Mutating a minibinder against an Entomospira YD repeat-containing protein

The target is a YD repeat-containing protein from Entomospira, possibly a single domain of it: MRTYKILLLIIWLSFGLTSLTAEQPATQGYEERRNKQGVLQYSAIDSNDDGVLDTFYYYDNNGKLERQEIDSNHDGKIDIIIYYIDGVYISRIERDIDGDGSFREKKVF

The starting binder is a helical miniprotein of 77 residues: DEELEIFKKWLEMLKELPKNDNELKKEGLIYLFWQLNIFVQKMFKFMQEHEDIEERLKFLKIFSKFQIKIIEMLFLI

Computed backbone of the complex, before any changes:
């Protein structure tokens, strides 16, 4: 019961802040999109709480993870791309280690 | 949280990898990739079963940090 009171207080504070701003629903650094069948197609997070989404998950039509994009140094640019097979096997990882948009560092599995 | 404990165990295994044996280091990293793929499966199950935005965000934050660490290790080999 005390755990639920703490959780309710946190939720209440979050809703209070977002209600006052009115135009933006509280995503709280999380975003997702689903297709017409309700299957997840996209999710994204703000992993360091700086107000910018920095880690992105892309899913196929069956809801299996197919690609992930990460801004790991939080400079506003994607610097890691991960490719998946069957939603559970990493097939390739690419890095833009120079920050120039050329994902030259690659590992294939 | 069982998922968090799996992550902690995995990080400790990375610290124990032999630094002076590249073949054993590669075997350890292959094992950790296999464990990560199992964790990816748990991530999808968690995301399907939990609609609480805060729980999803918390889980994905841990997952993302864990993956970034693996990737850093892989590109050092």
């Amino acid at each position: 019961m005390r755990t639920y009171k703490i959780l309710l207080l946190i939720i209440w504070l979050s809703f209070g802040l977002t209600s006052l701003t009115a135009e933006q629903p509280a995503t709280q650094g999380y975003e997702e999109r689903r297709n017409k069948q309700g299957v997840l197609q996209y999710s994204a997070i703000d992993s360091n709480d700086d107000g910018v989404l920095d880690t992105f998950y892309y899913y196929d039509n069956n809801g299996k993870l197919e690609r992930q994009e990460i801004d790991s140094n939080h400079d506003g640019k994607i610097d890691i791309i991960i490719y998946y097979i069957d939603g559970v096997y990493i097939s390739r990882i690419e890095r833009d280690i120079d920050g120039d948009g050329s994902f030259r560092e690659k590992k294939v599995f | 949280d069982e998922e968090l404990e799996i992550f902690k165990k995995w990080l400790e295994m990375l610290k124990e990898l032999p630094k002076n044996d590249n073949e054993l280091k590669k075997e350890g990293l292959i094992y950790l990739f296999w464990q990560l793929n199992i964790f990816v499966q748990k991530m999808f199950k968690f995301m399907q079963e939990h609609e609480d935005i805060e729980e999803r965000l918390k889980f994905l934050k841990i997952f993302s940090k864990f993956q970034i660490k693996i990737i850093e290790m892989l590109f050092l080999i």

The site lies mostly on the target's strands, which present tyrosines (Y30, Y57, Y59, Y84, Y89) and aliphatic residues (I45, I82, V88, I90, I93), along with charged ones such as E32, R34 and D49. The binder lays its second and third helices across this surface. Every structure and outcome here reflects a computer model's reading of the interface, and none comes from an experiment. Each variant is built on, and compared with, the incumbent, meaning the best design so far. Mutations are always in the binder, and target residues are identified as such.

We begin with W34Y, in helix 2, where the tryptophan has no stable contact with the target. The mutation is predicted to be beneficial and is carried forward. The tyrosine packs against target V88 and Y89, and the binder settles into a shifted pose in which its I30 takes over from F33 on target F109. The smaller ring probably fits this patch more easily, although the repositioning may also contribute.

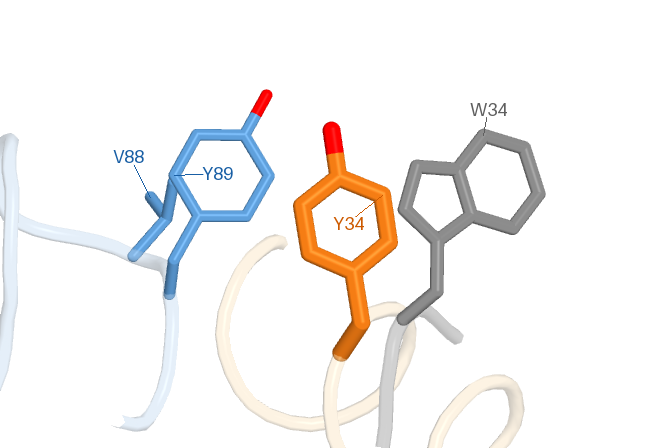
W34Y beside target V88 and Y89, with the old side chain in gray, the new one in orange and target residues in blue. Dashes in these pictures mark polar contacts in a single prediction; the text counts only contacts that most of the models share.

Next comes Q48L + E55S. Q48, in helix 2, rests against target E32 and hydrogen-bonds to it, while E55, in helix 3, has no lasting partner. The pair is predicted to be deleterious. The binder moves, L48 lands on target L40, and S55 stays unengaged. Leucine cannot replace the glutamine's hydrogen bond, a plausible cause, but this variant cannot separate the two mutations.

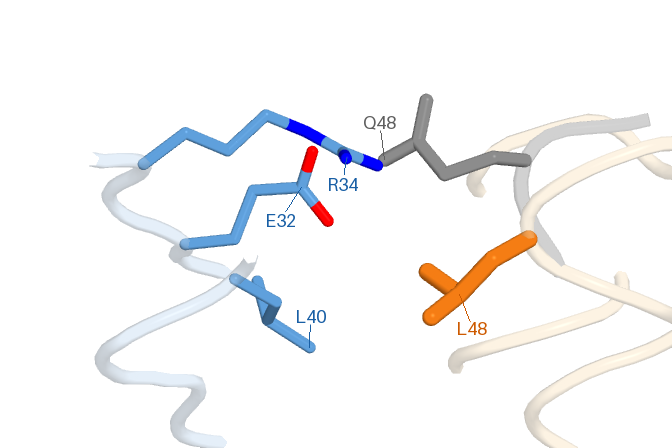
Q48L with target E32, R34 and L40.

Q67D changes a helix 3 glutamine that only grazes target Y57 and Q68 in the incumbent. The prediction is strongly deleterious, and the model no longer places the binder with confidence, so there are no new contacts to interpret. Aspartate is shorter and charged, and may be costly to bury here without a partner. Light contact does not mean a position is free to change.

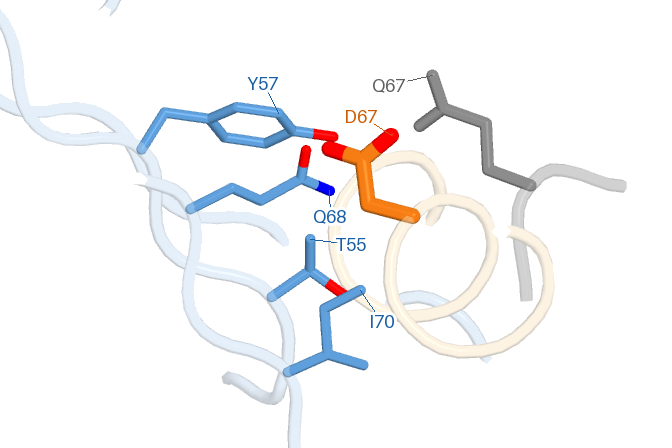
Q67D overlaid on the incumbent's pose, near target T55, Y57, Q68 and I70.

S64L replaces a helix 3 serine that hydrogen-bonds to target T55. This is predicted to be beneficial, and the variant becomes the incumbent. The leucine packs on T55, and elsewhere the backbone of binder F44 gains a hydrogen bond to target R34. Threonine has a methyl group as well as a hydroxyl, and covering it with a nonpolar side chain, which also favors helix, seems worth more than the original bond.

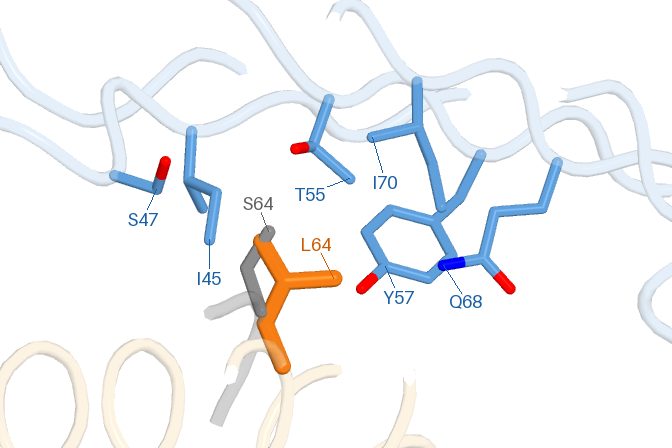
S64L among target I45, S47, T55, Y57, Q68 and I70.

In D52K + L60A, the aspartate sits in the loop between helices 2 and 3 without a regular target contact, and the leucine, in helix 3, packs on target I45. Together they are predicted to be deleterious. Neither new residue engages the target. Lost hydrophobic packing on I45 is the simplest explanation, though the charge reversal could play a part.

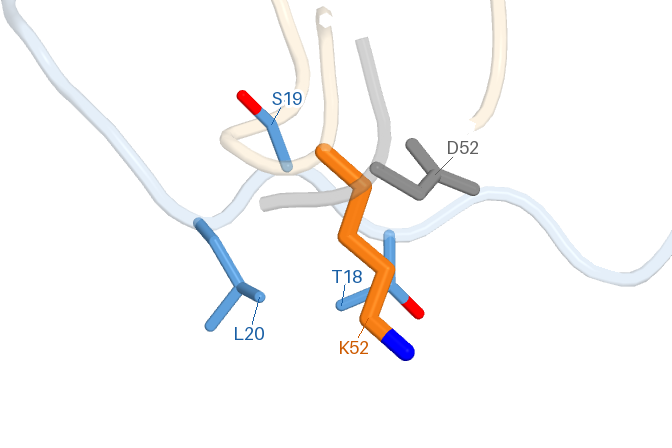
D52K with target T18, S19 and L20.

N37G + F44Y alters two helix 2 positions. N37 lies against target Y84 and hydrogen-bonds to the backbone of target V88. F44 packs on target Y30, S43, I45 and Y57, besides making its backbone bond to R34. The combination is predicted to be severely deleterious. In the displaced pose, G37 only brushes V88 and Y44 holds no steady contact. Glycine removes the amide and tends to weaken a helix, while tyrosine brings a hydroxyl into a snug site, so either could be responsible.

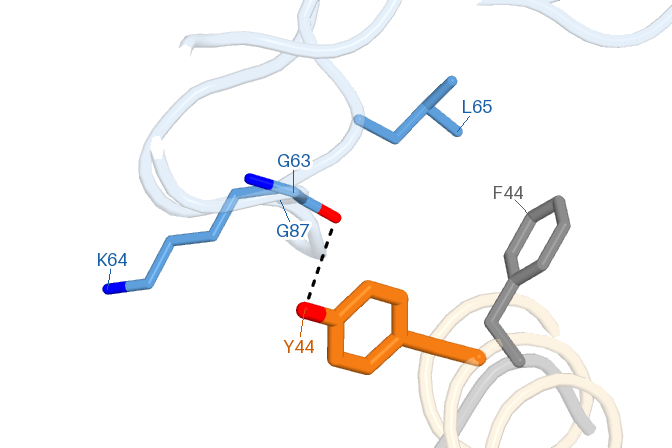
F44Y with target G63, K64, L65 and G87.

E51G affects a loop glutamate that has no persistent contact with the target. It is predicted to be deleterious. The glycine makes no contact either, yet the pose changes: binder Q41 loses its hydrogen bond to target Y59, and the backbones of binder F44 and K45 let go of target R34. The effect looks indirect, perhaps because a more flexible loop holds the helices less precisely.

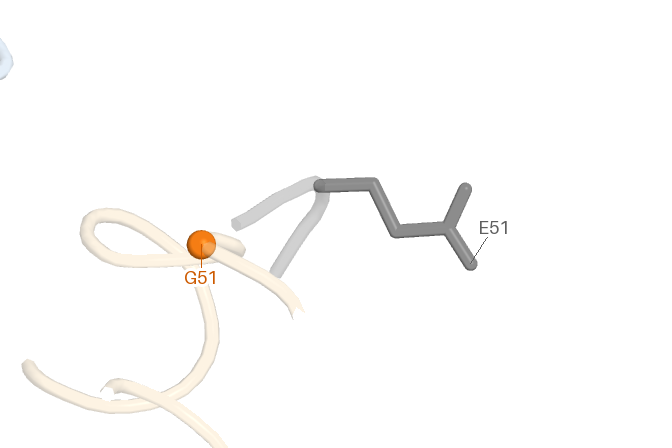
E51G, with no target residue near enough to draw.

K58R + L60F pairs two changes in helix 3, where K58 is unengaged and L60 rests on target I45. The predicted effect is strongly deleterious. R58 finds no partner, F60 only skims target I45 and Y57, and the binder shifts, breaking the bond between its Q41 and target Y59. With the earlier alanine variant, this suggests that leucine is about the size position 60 needs, but both tests include a second mutation.

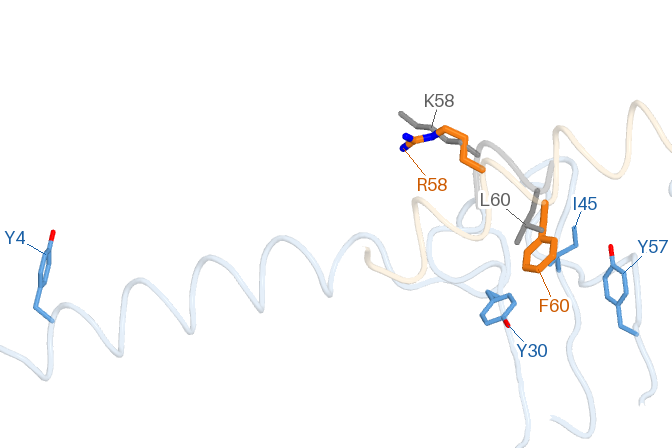
L60F and K58R near target Y4, Y30, I45 and Y57.

Q35K puts a positive charge at a helix 2 position with no steady target contact. The change is predicted to be neutral, so the incumbent stays. The lysine also remains clear of the target, which probably explains the tolerance. A hydrogen bond from binder N37 to the backbone of target G87 appears without any evident benefit.

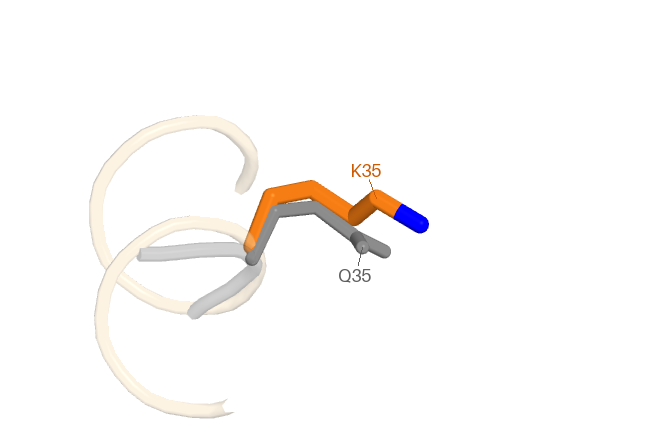
Q35K, with no target residue close enough to show.

L57P replaces a helix 3 leucine that packs on target Y30 and I45. It is predicted to be deleterious. Proline keeps the contact with Y30 but not I45, and the pose moves, pulling binder Q41 off target Y59 and L65. Proline has less reach and no backbone NH for helical hydrogen bonding, so both packing and helix geometry may suffer.

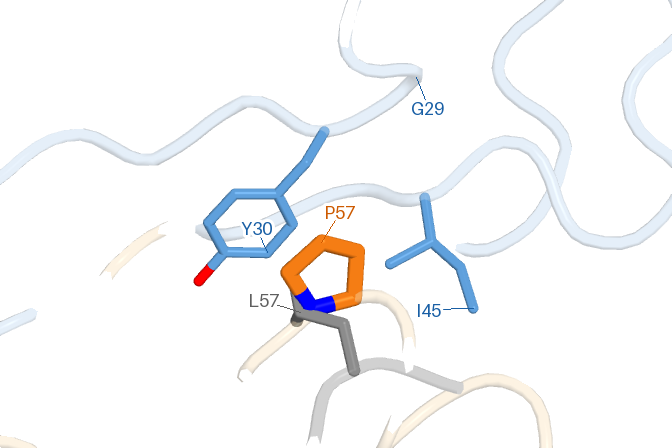
L57P with target G29, Y30 and I45.

I30L swaps one isomer for another in helix 2, where the isoleucine lies against target F109. The prediction is neutral, and the mutation is not kept. Leucine packs on the same ring, suggesting that this contact needs nonpolar surface but is indifferent to where the side chain branches.

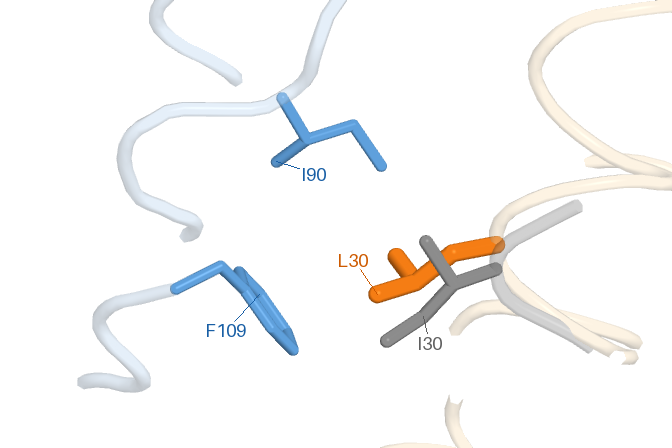
I30L beside target I90 and F109.

I53V + E54Q changes neighbors at the start of helix 3. I53 makes only glancing contact with target Q24 and Y30, and E54 has no stable partner. The pair is predicted to be beneficial and gives a new incumbent. V53 packs on Y30, and Q54 hydrogen-bonds to the backbone of target Q28. The shorter valine may seat better on the ring, and glutamine can donate a hydrogen bond where a charged glutamate cannot. Neither is tested alone, so the credit belongs to the pair.

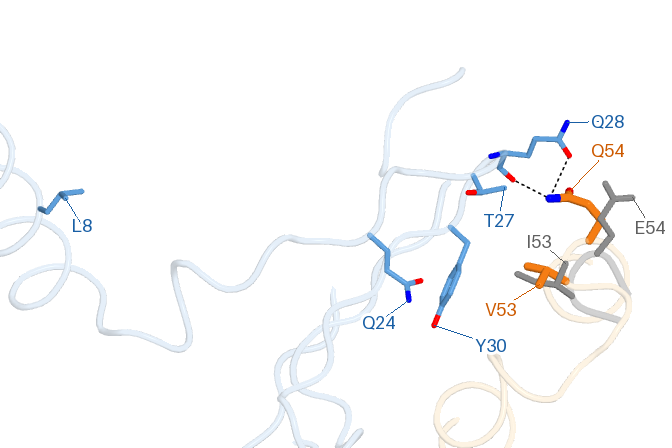
I53V and E54Q near target Q24, T27, Q28 and Y30.

F44V returns to the phenylalanine that sits among target Y30, S43, I45 and Y57. This mutation is predicted to be highly deleterious. Valine makes only faint contact with target Y30, L40, S43 and Y59, and the binder slips, taking its F33 off target Y84. Hydrophobicity alone is apparently insufficient: the site seems to need the breadth of the phenyl ring.

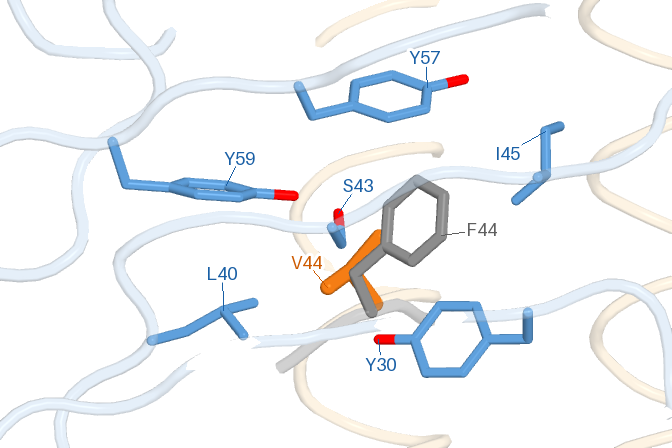
F44V among target Y30, L40, S43, I45, Y57 and Y59.

K26Q + V40F lies in helix 2, where K26 packs on target F109 and V40 lightly touches target Y57. A large deleterious effect is predicted. Q26 merely grazes target K107, F40 does the same to target Y59 and L65, and the shifted binder loses its F33 packing on target I82 and Y84. The bulky ring may prop the helix out of place, but the loss of the lysine's packing could also matter.

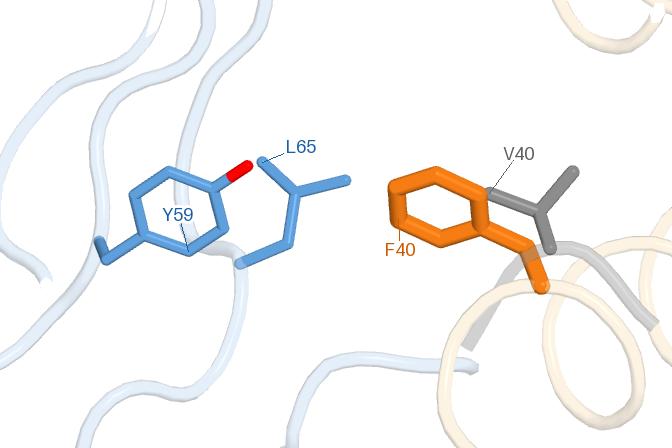
V40F with target Y59 and L65.

Q48L + E51G combines two mutations seen earlier. Q48 now packs on target E32 and R34 and hydrogen-bonds to E32, while E51 remains unengaged. The variant is predicted to be strongly deleterious. L48 again moves to target L40, and G51 finds no partner. Binder R56 gains a salt bridge with E32 in the new pose, but this apparently cannot offset the losses, which include binder F33 on target I82 and Y84.

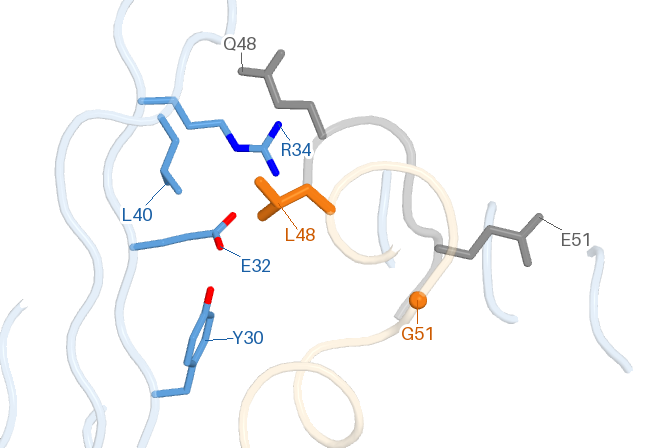
Q48L and E51G with target Y30, E32, R34 and L40.

V40L slightly enlarges the valine that skims target Y57. The outcome is predicted to be severely deleterious. Leucine touches Y57 just as lightly, while binder Q41 loses target Y59 and L65, and binder F44 loses its backbone bond to target R34. The leucine's own contact does not explain this. Considering the phenylalanine variant too, there may be no room for anything larger than valine.

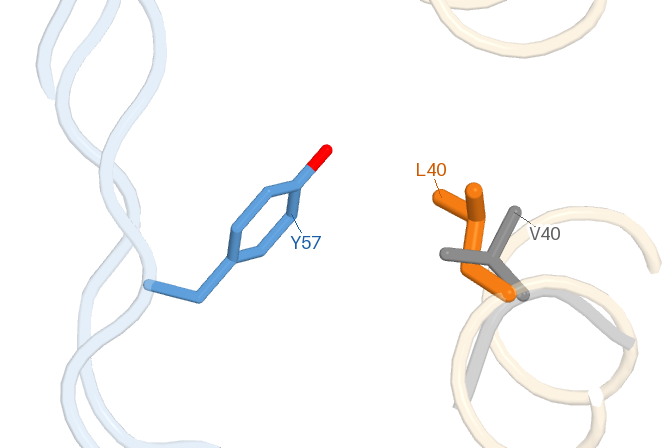
V40L beside target Y57.

Q48L on its own removes the amide that hydrogen-bonds to target E32 and lies against target R34. It is predicted to be strongly deleterious. The leucine hardly reaches either residue, the pose shifts, and the backbone bonds from binder F44 and K45 to R34 disappear. Leucine therefore does harm without a second mutation, probably because this charged patch needs a polar partner.

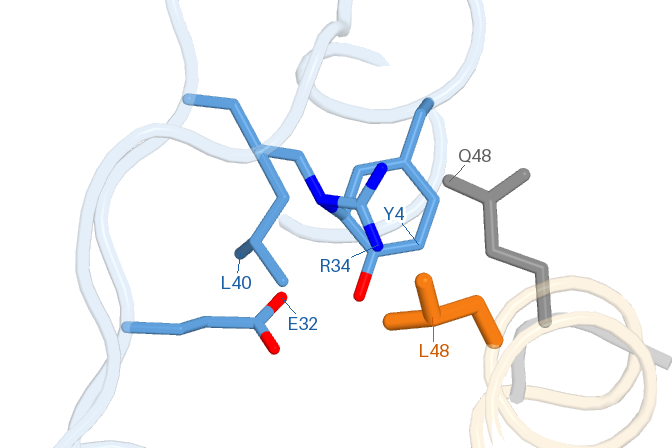
Q48L with target Y4, E32, R34 and L40.

The best design overall carries W34Y + I53V + E54Q + S64L. It is predicted to be far better than the start, with a confidently modelled interface: DEELEIFKKWLEMLKELPKNDNELKKEGLIYLFYQLNIFVQKMFKFMQEHEDVQERLKFLKIFLKFQIKIIEMLFLI

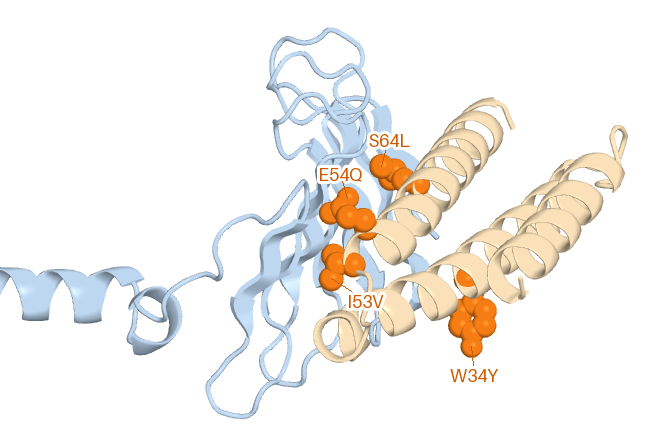
The final complex, with the target in pale blue, the binder in pale orange and the mutated side chains as orange spheres.

The predictions favor a binder that covers the target's strands with closely sized nonpolar side chains. Binder F44 fills the site formed by target Y30, S43, I45 and Y57, with L57 and probably L60 supporting it nearby. Tyrosine at binder position 34 suits target V88 and Y89, leucine at 64 suits target T55, and isoleucine or leucine at 30 serves target F109. Binder F33, I71 and F75 extend the packing across target I82, I90 and I93, though they are never mutated.

The modelled polar contacts matter too. They favor glutamine at binder position 48 for target E32, glutamine at 67 for target Q68 and Y84, and Q54 together with V53 near target Q28 and Y30. The bond from binder Q41 to target Y59 vanishes in many deleterious variants, making it a useful sign of an intact pose. The predictions argue against enlarging binder V40, shrinking F44, placing leucine at 48 or aspartate at 67, and introducing proline at 57 or glycine at loop position 51.